# Mutating a helical minibinder against DivK

A phenylalanine sits on a helix near the C-terminus of DivK, the polar-differentiation response regulator from Paraburkholderia. With nearby methionine and isoleucine side chains, it forms a greasy patch bordered by polar loops. Here a 67-residue minibinder, modelled with two helices against that patch, changes one mutation at a time.

The target sequence: MCGRILLADHDDDALTCLANLLEGMGYETASTRSRDELLQAARDFQPNVVIVDHAMPGMDRHGVTAVLRARNPGHTMLLIALTGWGRSSDGDALIAAGYDVHLVKPVGVDQLRFILSMIDA

The starting binder: SEEERQQRIRELLAQGLELFEQMVAIKRRMAAAGGPALASPEDVRELAEKEAEAMRVRDQLHATLRQ

Predicted starting complex, target first:
């Protein structure tokens, strides 16, 4: 199934690696490197899934998920937060911040494939 | 409500991820035994049960997403 996945990370190598992986799985991707770029791309690209590196500046605030949803009414986006290793309690905070899924880096290929397959119609 | 729908989606995704980890653990035990043909009958049955659960979770998730 082809779907649209929007990526947000300030690390160019991480963006390239993840985009290549997802495109190899058959998804269309767009990459962003800032909060403002993410918000604009969500409107323009209309993704089904948004994957955000939560370490990116401006992503640790609750408002980004609310703004994404408010600016795209009627469009279901699943919001996935990625966090670095060593943050064992971040899941509850990320759900409270409005993310639907929390994954700890490094994200396994099989894990990512599995969760995306559950979303695919 | 939309809040309830979002909570349901999160719960189903969490269930799916837990099932994934359980299936990985079973598959590792089966690989250690020499593959599915040599795996214990309990591991073979348990894997089939988890796969069926994952299919049901996927179906519920799809239904919720379409609301």
């Amino acid at each position: 199934m082809c779907g649209r996945i929007l990526l947000a990370d300030h690390d160019d190598d991480a963006l390239t690696c993840l985009a290549n992986l997802l495109e190899g799985m058959g998804y269309e991707t767009a990459s962003t490197r800032s909060r403002d770029e993410l918000l604009q791309a969500a409107r323009d690209f209309q993704p089904n899934v948004v994957i955000v590196d939560h370490a990116m500046p401006g992503m640790d605030r609750h408002g980004v998920t609310a703004v994404l949803r408010a600016r795209n009414p009627g469009h279901t986006m699943l919001l996935i937060a990625l966090t670095g290793w060593g943050r064992s309690s971040d899941g509850d905070a990320l759900i409270a911040a409005g993310y639907d899924v929390h994954l700890v880096k490094p994200v396994g290929v099989d894990q990512l494939r599995f969760i995306l397959s559950m979303i695919d119609a | 409500s939309e809040e309830e729908r979002q909570q349901r989606i999160r719960e189903l995704l969490a269930q799916g991820l837990e099932l994934f980890e359980q299936m990985v653990a079973i598959k590792r035990r089966m690989a250690a035994a020499g593959g599915p043909a040599l795996a214990s009958p309990e591991d073979v049955r348990e894997l089939a049960e988890k796969e069926a659960e994952a299919m049901r979770v996927r179906d519920q998730l799809h239904a919720t997403l379409r609301q």

Every structure and outcome here comes from computational prediction, with nothing measured at the bench. Each mutant is compared with the reference, meaning the best design so far, beginning with the starting binder.

## E49G

Is the E49G mutant predicted to retain less affinity than the reference? No, it retains about the same. Binder position 49 lies in helix 2 and makes no lasting contact with DivK as either glutamate or glycine. Elsewhere, binder A54 gains a contact with target F114, while binder Q6 loses one with target R69. The reference stays.

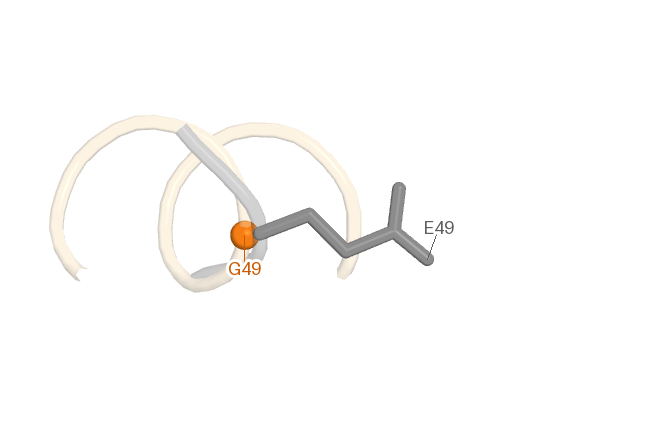
E49G, with the old side chain in gray and the new in orange; target residues, blue in close-ups, are too distant to appear here. Only one of the repeated predictions is pictured each time, with dashes for its possible hydrogen bonds; the text counts only contacts that most of the models share.

## L13F

Does L13F compromise predicted recognition of the target? Yes, recognition suffers. In helix 1, binder L13 rests against target V101 and I115. Phenylalanine keeps both and also reaches target L78, M118 and I119. Touching more residues need not mean fitting better, and the rigid ring probably crowds a space that suits leucine.

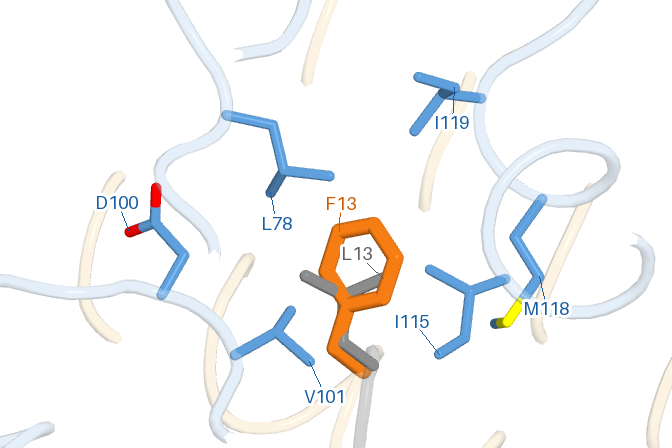
L13F among target L78, D100, V101, I115, M118 and I119.

## F20I

Is F20I expected to increase affinity? No, a large decrease is expected. Binder F20, in helix 1, lies against target D110, Q111 and F114. With isoleucine, the binder cannot be placed reliably, so there are no new contacts to interpret. A shorter, branched side chain may be unable to replace the broad aromatic face.

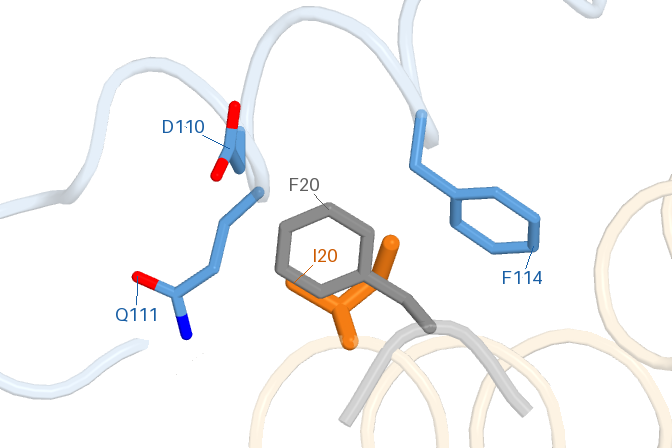
F20I beside target D110, Q111 and F114.

## H62N

Does the H62N mutant hold less predicted affinity than the reference? No, it holds about as much. Binder H62, in helix 2, hydrogen-bonds to the backbone of target M118 and D120. Asparagine only grazes the target from M118 to A121. The bonds disappear at no clear cost, which the contacts leave unexplained, although binder A54 does pick up target F114.

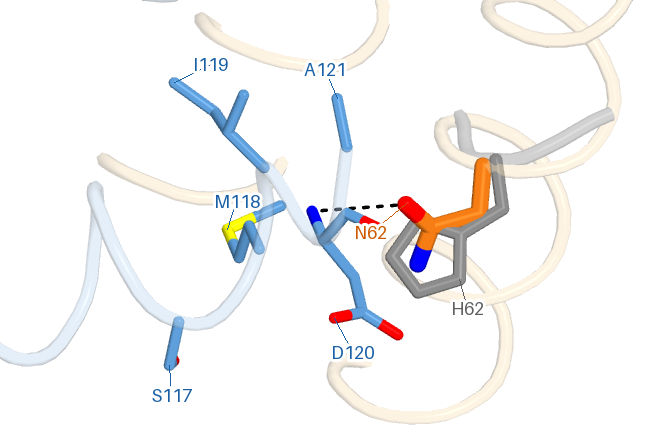
H62N alongside target residues S117 through A121.

## R10I

Does R10I weaken recognition in the model? Yes, it does. From helix 1, binder R10 forms a salt bridge with target D100, hydrogen-bonds to the backbone of G98 and Y99, and leans on I95 and D100. Isoleucine keeps only the packing, and binder Q6 loses target R69. The polar bonds apparently outweigh any repulsion between the binder's arginine and that nearby R69.

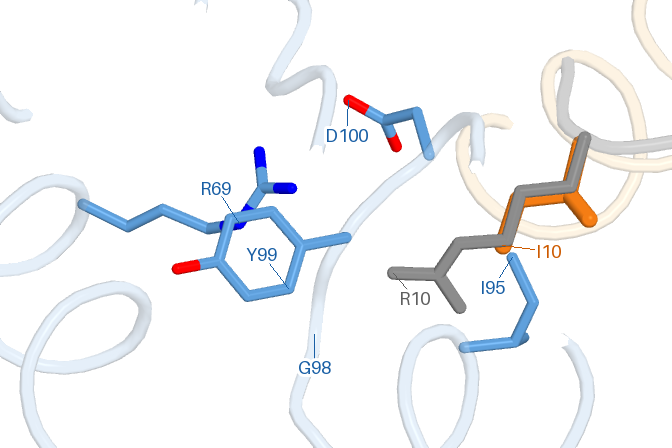
R10I with target R69, I95, G98, Y99 and D100.

## F20D

Should we expect higher affinity from F20D? No, a steep drop is expected. Of the binder phenylalanine's partners, aspartate keeps target F114 but loses D110 and Q111, and binder M23 loses its own contact with F114. A small, charged group is probably a poor cover for this surface, especially near the target's acidic D110.

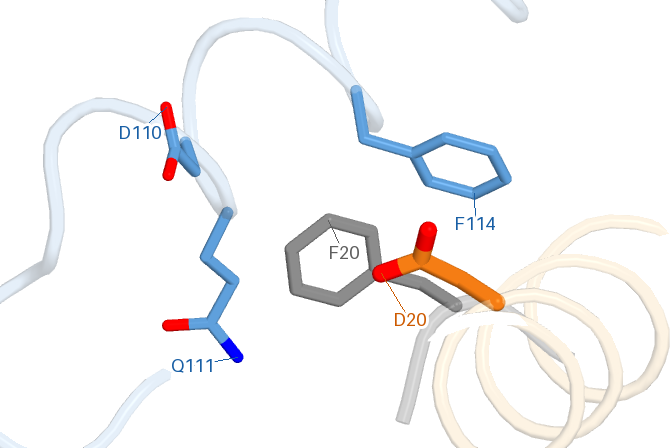
F20D beside target D110, Q111 and F114.

## L17Y

Is the L17Y mutant predicted to keep less affinity than the reference? Yes, far less. Binder L17, in helix 1, nestles against target I115, whereas the tyrosine mutant yields no trustworthy bound arrangement. A plausible reading is that the larger ring and its hydroxyl do not fit this hydrophobic seam.

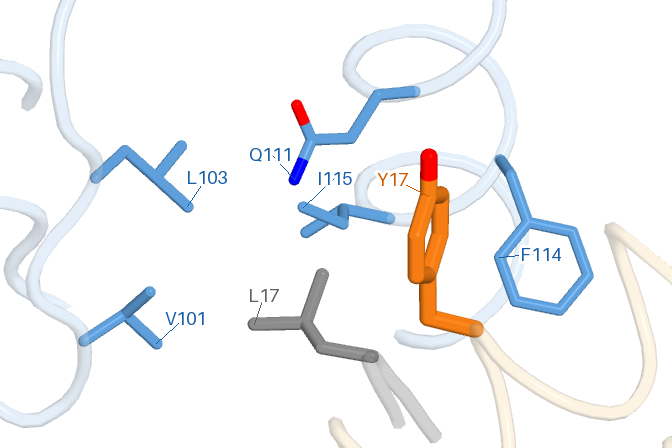
L17Y among target V101, L103, Q111, F114 and I115.

## H62Q

Does H62Q compromise modelled recognition? No, recognition improves, and this mutant becomes the reference. Like histidine, the binder's new glutamine hydrogen-bonds to the backbone of target M118 and D120, so the contacts alone do not explain the gain. Being longer than asparagine and more flexible than histidine, glutamine may make those bonds with better geometry.

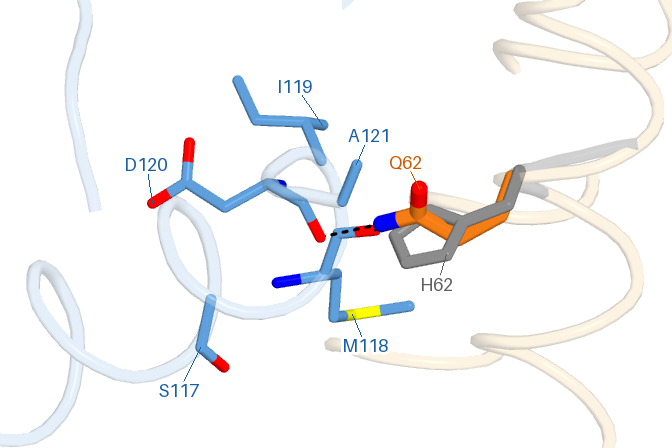
H62Q alongside target residues S117 through A121.

## A37E

Is A37E expected to raise affinity? No, little change is expected. Position 37 is in a binder loop, where neither alanine nor glutamate steadily touches DivK. Binder Q62 gains some packing against target I119, but the mutation is not kept.

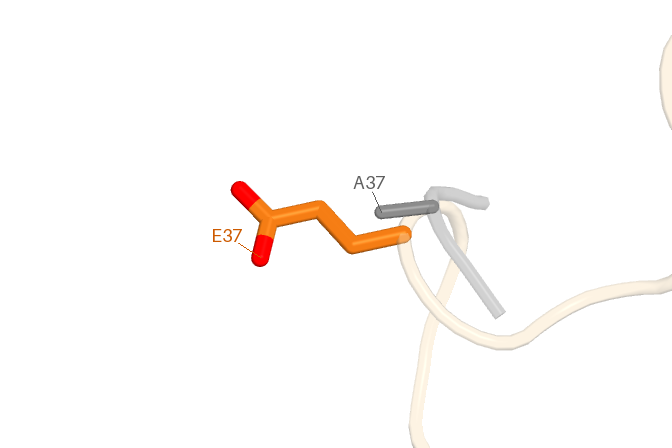
A37E, with no target residue near enough to draw.

## Q6L

Does the Q6L mutant lose predicted affinity relative to the reference? No, it stays about level. In this reference, binder Q6 in helix 1 hydrogen-bonds to target D100. Leucine cannot make that bond and settles against target R69 instead, in what looks like an even trade.

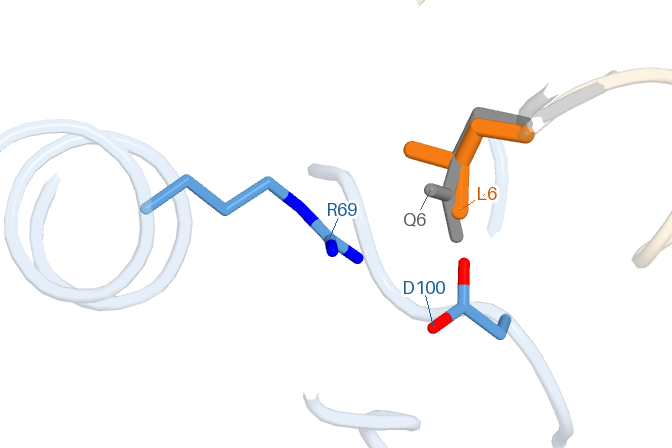
Q6L near target R69 and D100.

## F20I on the H62Q background

Does F20I compromise predicted recognition with Q62 in place? Yes, severely. The binder gives up the ring that lies against target D110, Q111 and F114, and again no dependable complex emerges. The improvement in helix 2 seems unable to offset this loss in helix 1.

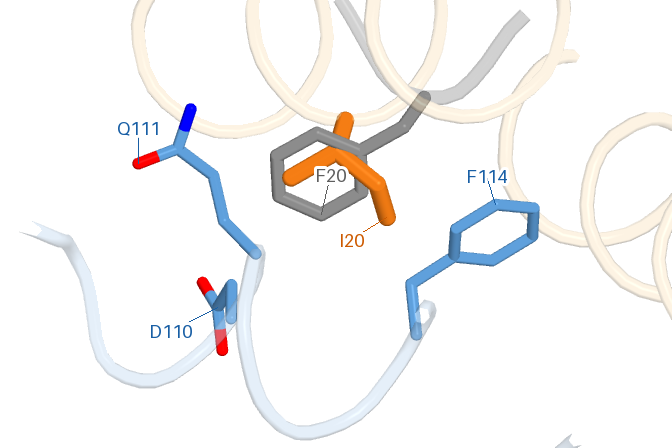
F20I with target D110, Q111 and F114.

## E21R

Is E21R expected to strengthen binding? No, it is expected to weaken it. Binder E21, in helix 1, only brushes target Q111, and arginine finds no steady partner. So faint a contact hardly explains the loss, though reversing the charge might disturb the local electrostatics.

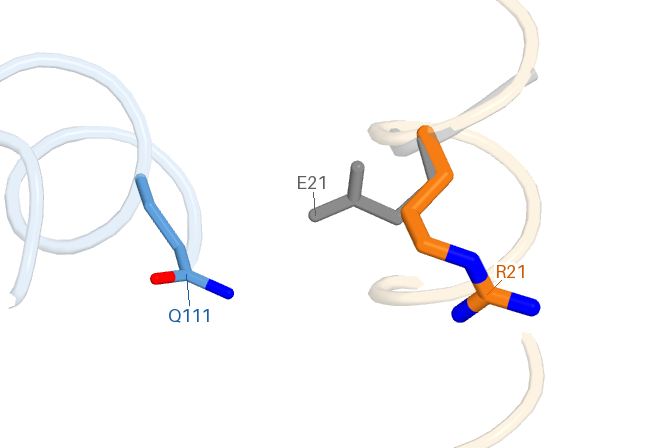
E21R near target Q111.

## G16A

Does the G16A mutant retain less computed affinity than the reference? No, it holds more, and G16A/H62Q becomes the reference. Binder G16, in helix 1, scarcely reaches target F114 and M118, while alanine's methyl group sits against M118. It probably fills a small gap, and alanine's greater helix propensity may also help.

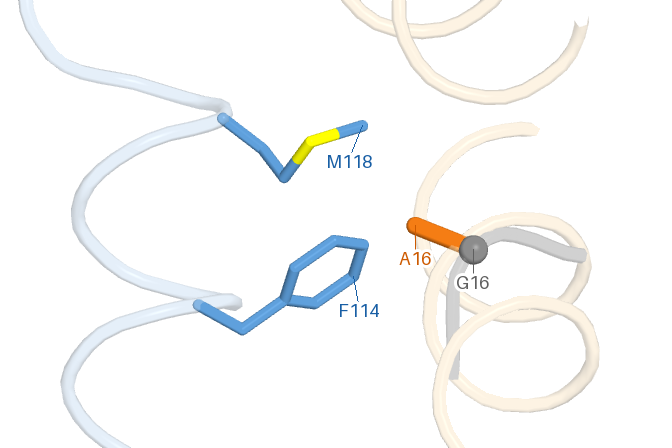
G16A facing target F114 and M118.

## Q6L on the G16A/H62Q background

Does Q6L impair predicted recognition in this setting? No, recognition is essentially unaffected. Binder Q6 now both touches target R69 and hydrogen-bonds to D100. Leucine keeps only the R69 contact, and binder L61 loses target I119. The hydrogen bond again looks dispensable, but with nothing gained, glutamine stays.

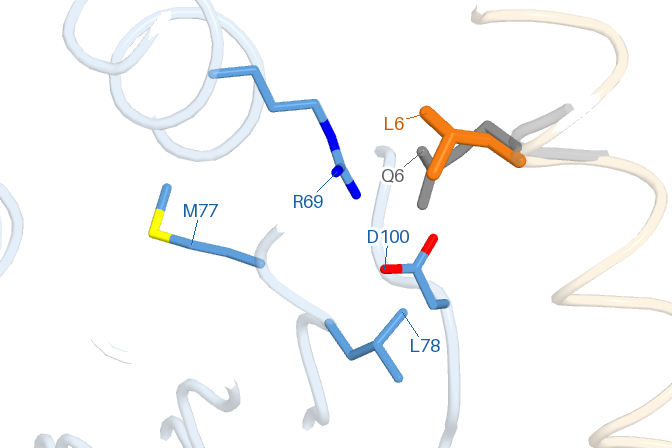
Q6L near target R69, M77, L78 and D100.

## A54F

Is A54F expected to increase affinity? No, a large decrease is expected. Binder A54, in helix 2, sits against target F114, and phenylalanine adds a contact with M118. However, binder L17 loses target L103, and binder R58 loses its hydrogen bonds to the backbone of target S117 and D120. The ring may act as a wedge between the two surfaces.

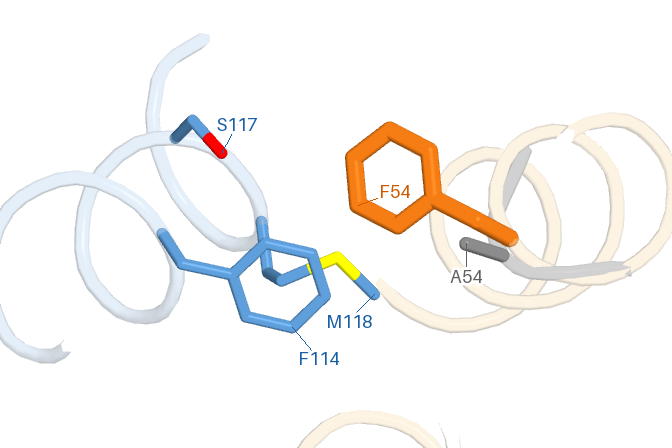
A54F facing target F114, S117 and M118.

## R56E

Is the R56E mutant predicted to bind less tightly than the reference? No, it comes out about the same. Neither side chain at this helix 2 position has a steady target partner, which may be why the charge reversal is tolerated. Binder Q6 slips away from target R69 without evident cost.

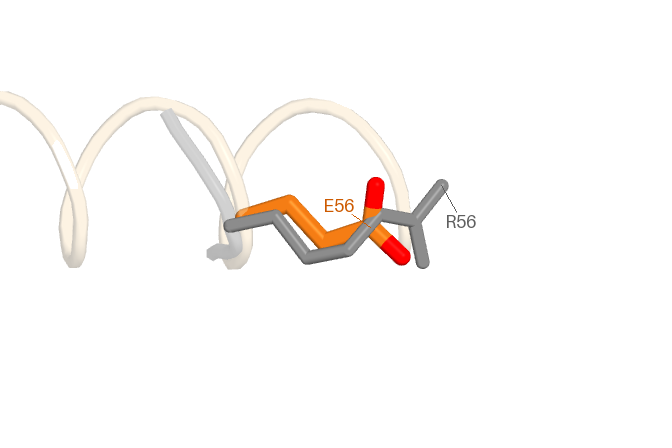
R56E, with no target residue close enough to show.

## E53Q

Does E53Q compromise modelled recognition? No, recognition is much the same. Binder position 53, in helix 2, holds no contact with DivK as either acid or amide. Elsewhere, binder R10 gains packing against target G98, and binder Q6 loses target R69.

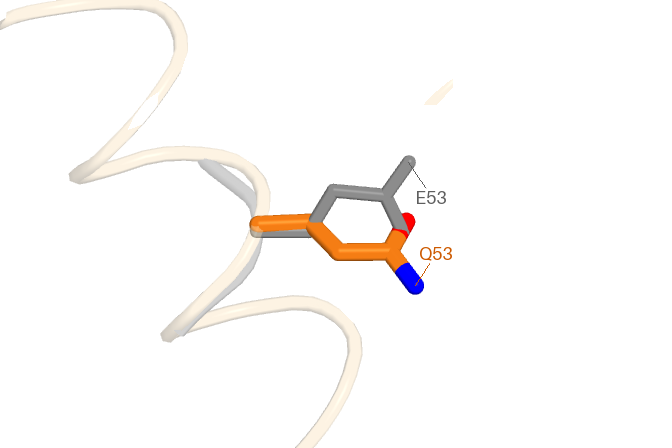
E53Q, with no target residue within drawing range.

## A25P

Should A25P be expected to improve affinity? No, no real change is expected. Neither alanine nor proline at binder position 25 steadily engages the target. Proline often disrupts helices, and the contacts do not explain why helix 1 tolerates it here.

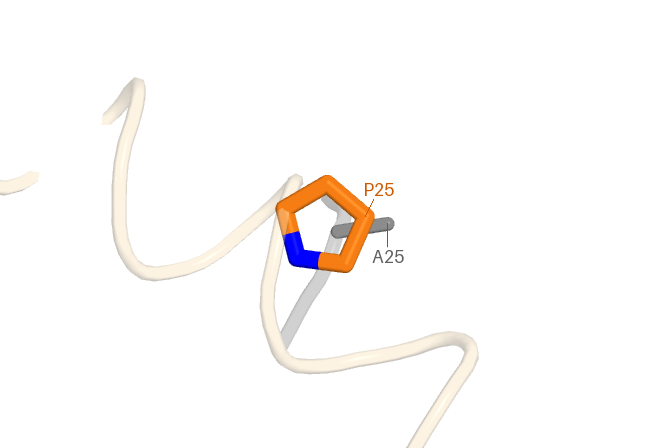
A25P, with no target residue near enough to appear.

## E11Q

Does the E11Q mutant keep less predicted affinity than the reference? No, it keeps about the same. Although binder position 11 follows R10 in helix 1, neither glutamate nor glutamine there has a lasting target contact, so its charge seems to matter little.

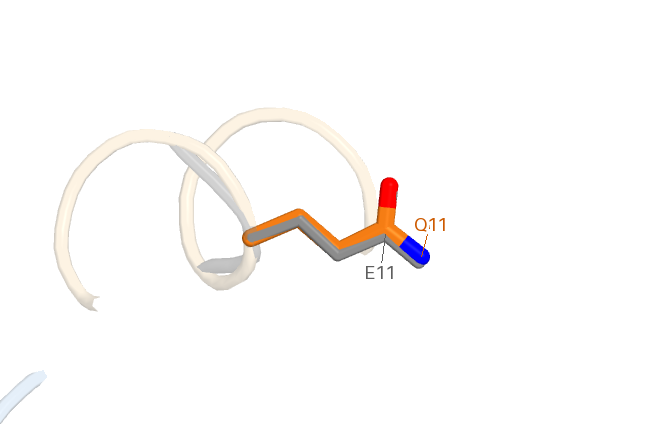
E11Q, with no target residue close enough to draw.

## The resulting design

The best design is G16A/H62Q, which is predicted to bind far better than the starting binder.

Its sequence: SEEERQQRIRELLAQALELFEQMVAIKRRMAAAGGPALASPEDVRELAEKEAEAMRVRDQLQATLRQ

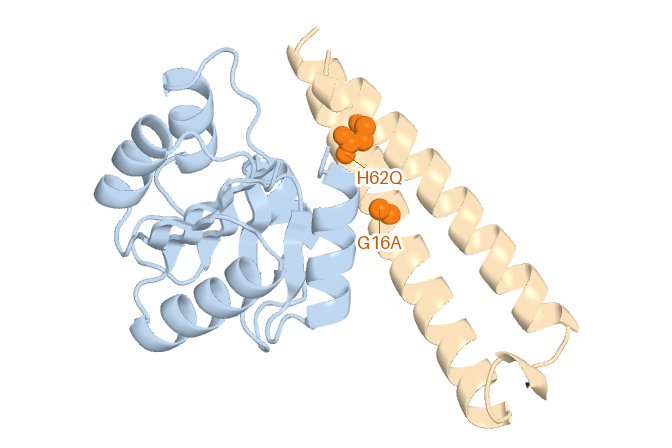
The final complex, with DivK in pale blue, the binder in pale orange and the G16A/H62Q side chains as orange spheres.

## What DivK wants from a binder

The predictions favor a closely fitted hydrophobic face over target F114, I115, M118 and I119. In binder helix 1, that means an aromatic ring at 20, leucines at 13 and 17, and alanine in preference to glycine at 16. In helix 2, a small alanine suits position 54. Binder M23, V57, L61 and L65 complete the modelled face, though no mutant tests them.

Around that core, the predictions favor polar side chains long enough to reach the target's backbone: arginine at binder position 10, which also pairs with target D100, and glutamine at 62. Binder R5 and R58, both untested, add hydrogen bonds, while position 6 accepts glutamine or leucine.

The changes to avoid in the binder, by these predictions, are bulky rings at 13, 17 or 54, isoleucine or aspartate at 20, isoleucine at 10, and arginine at 21. Mutations away from the interface make little difference. Within the core, the modelled target rewards side chains sized to the space it leaves them.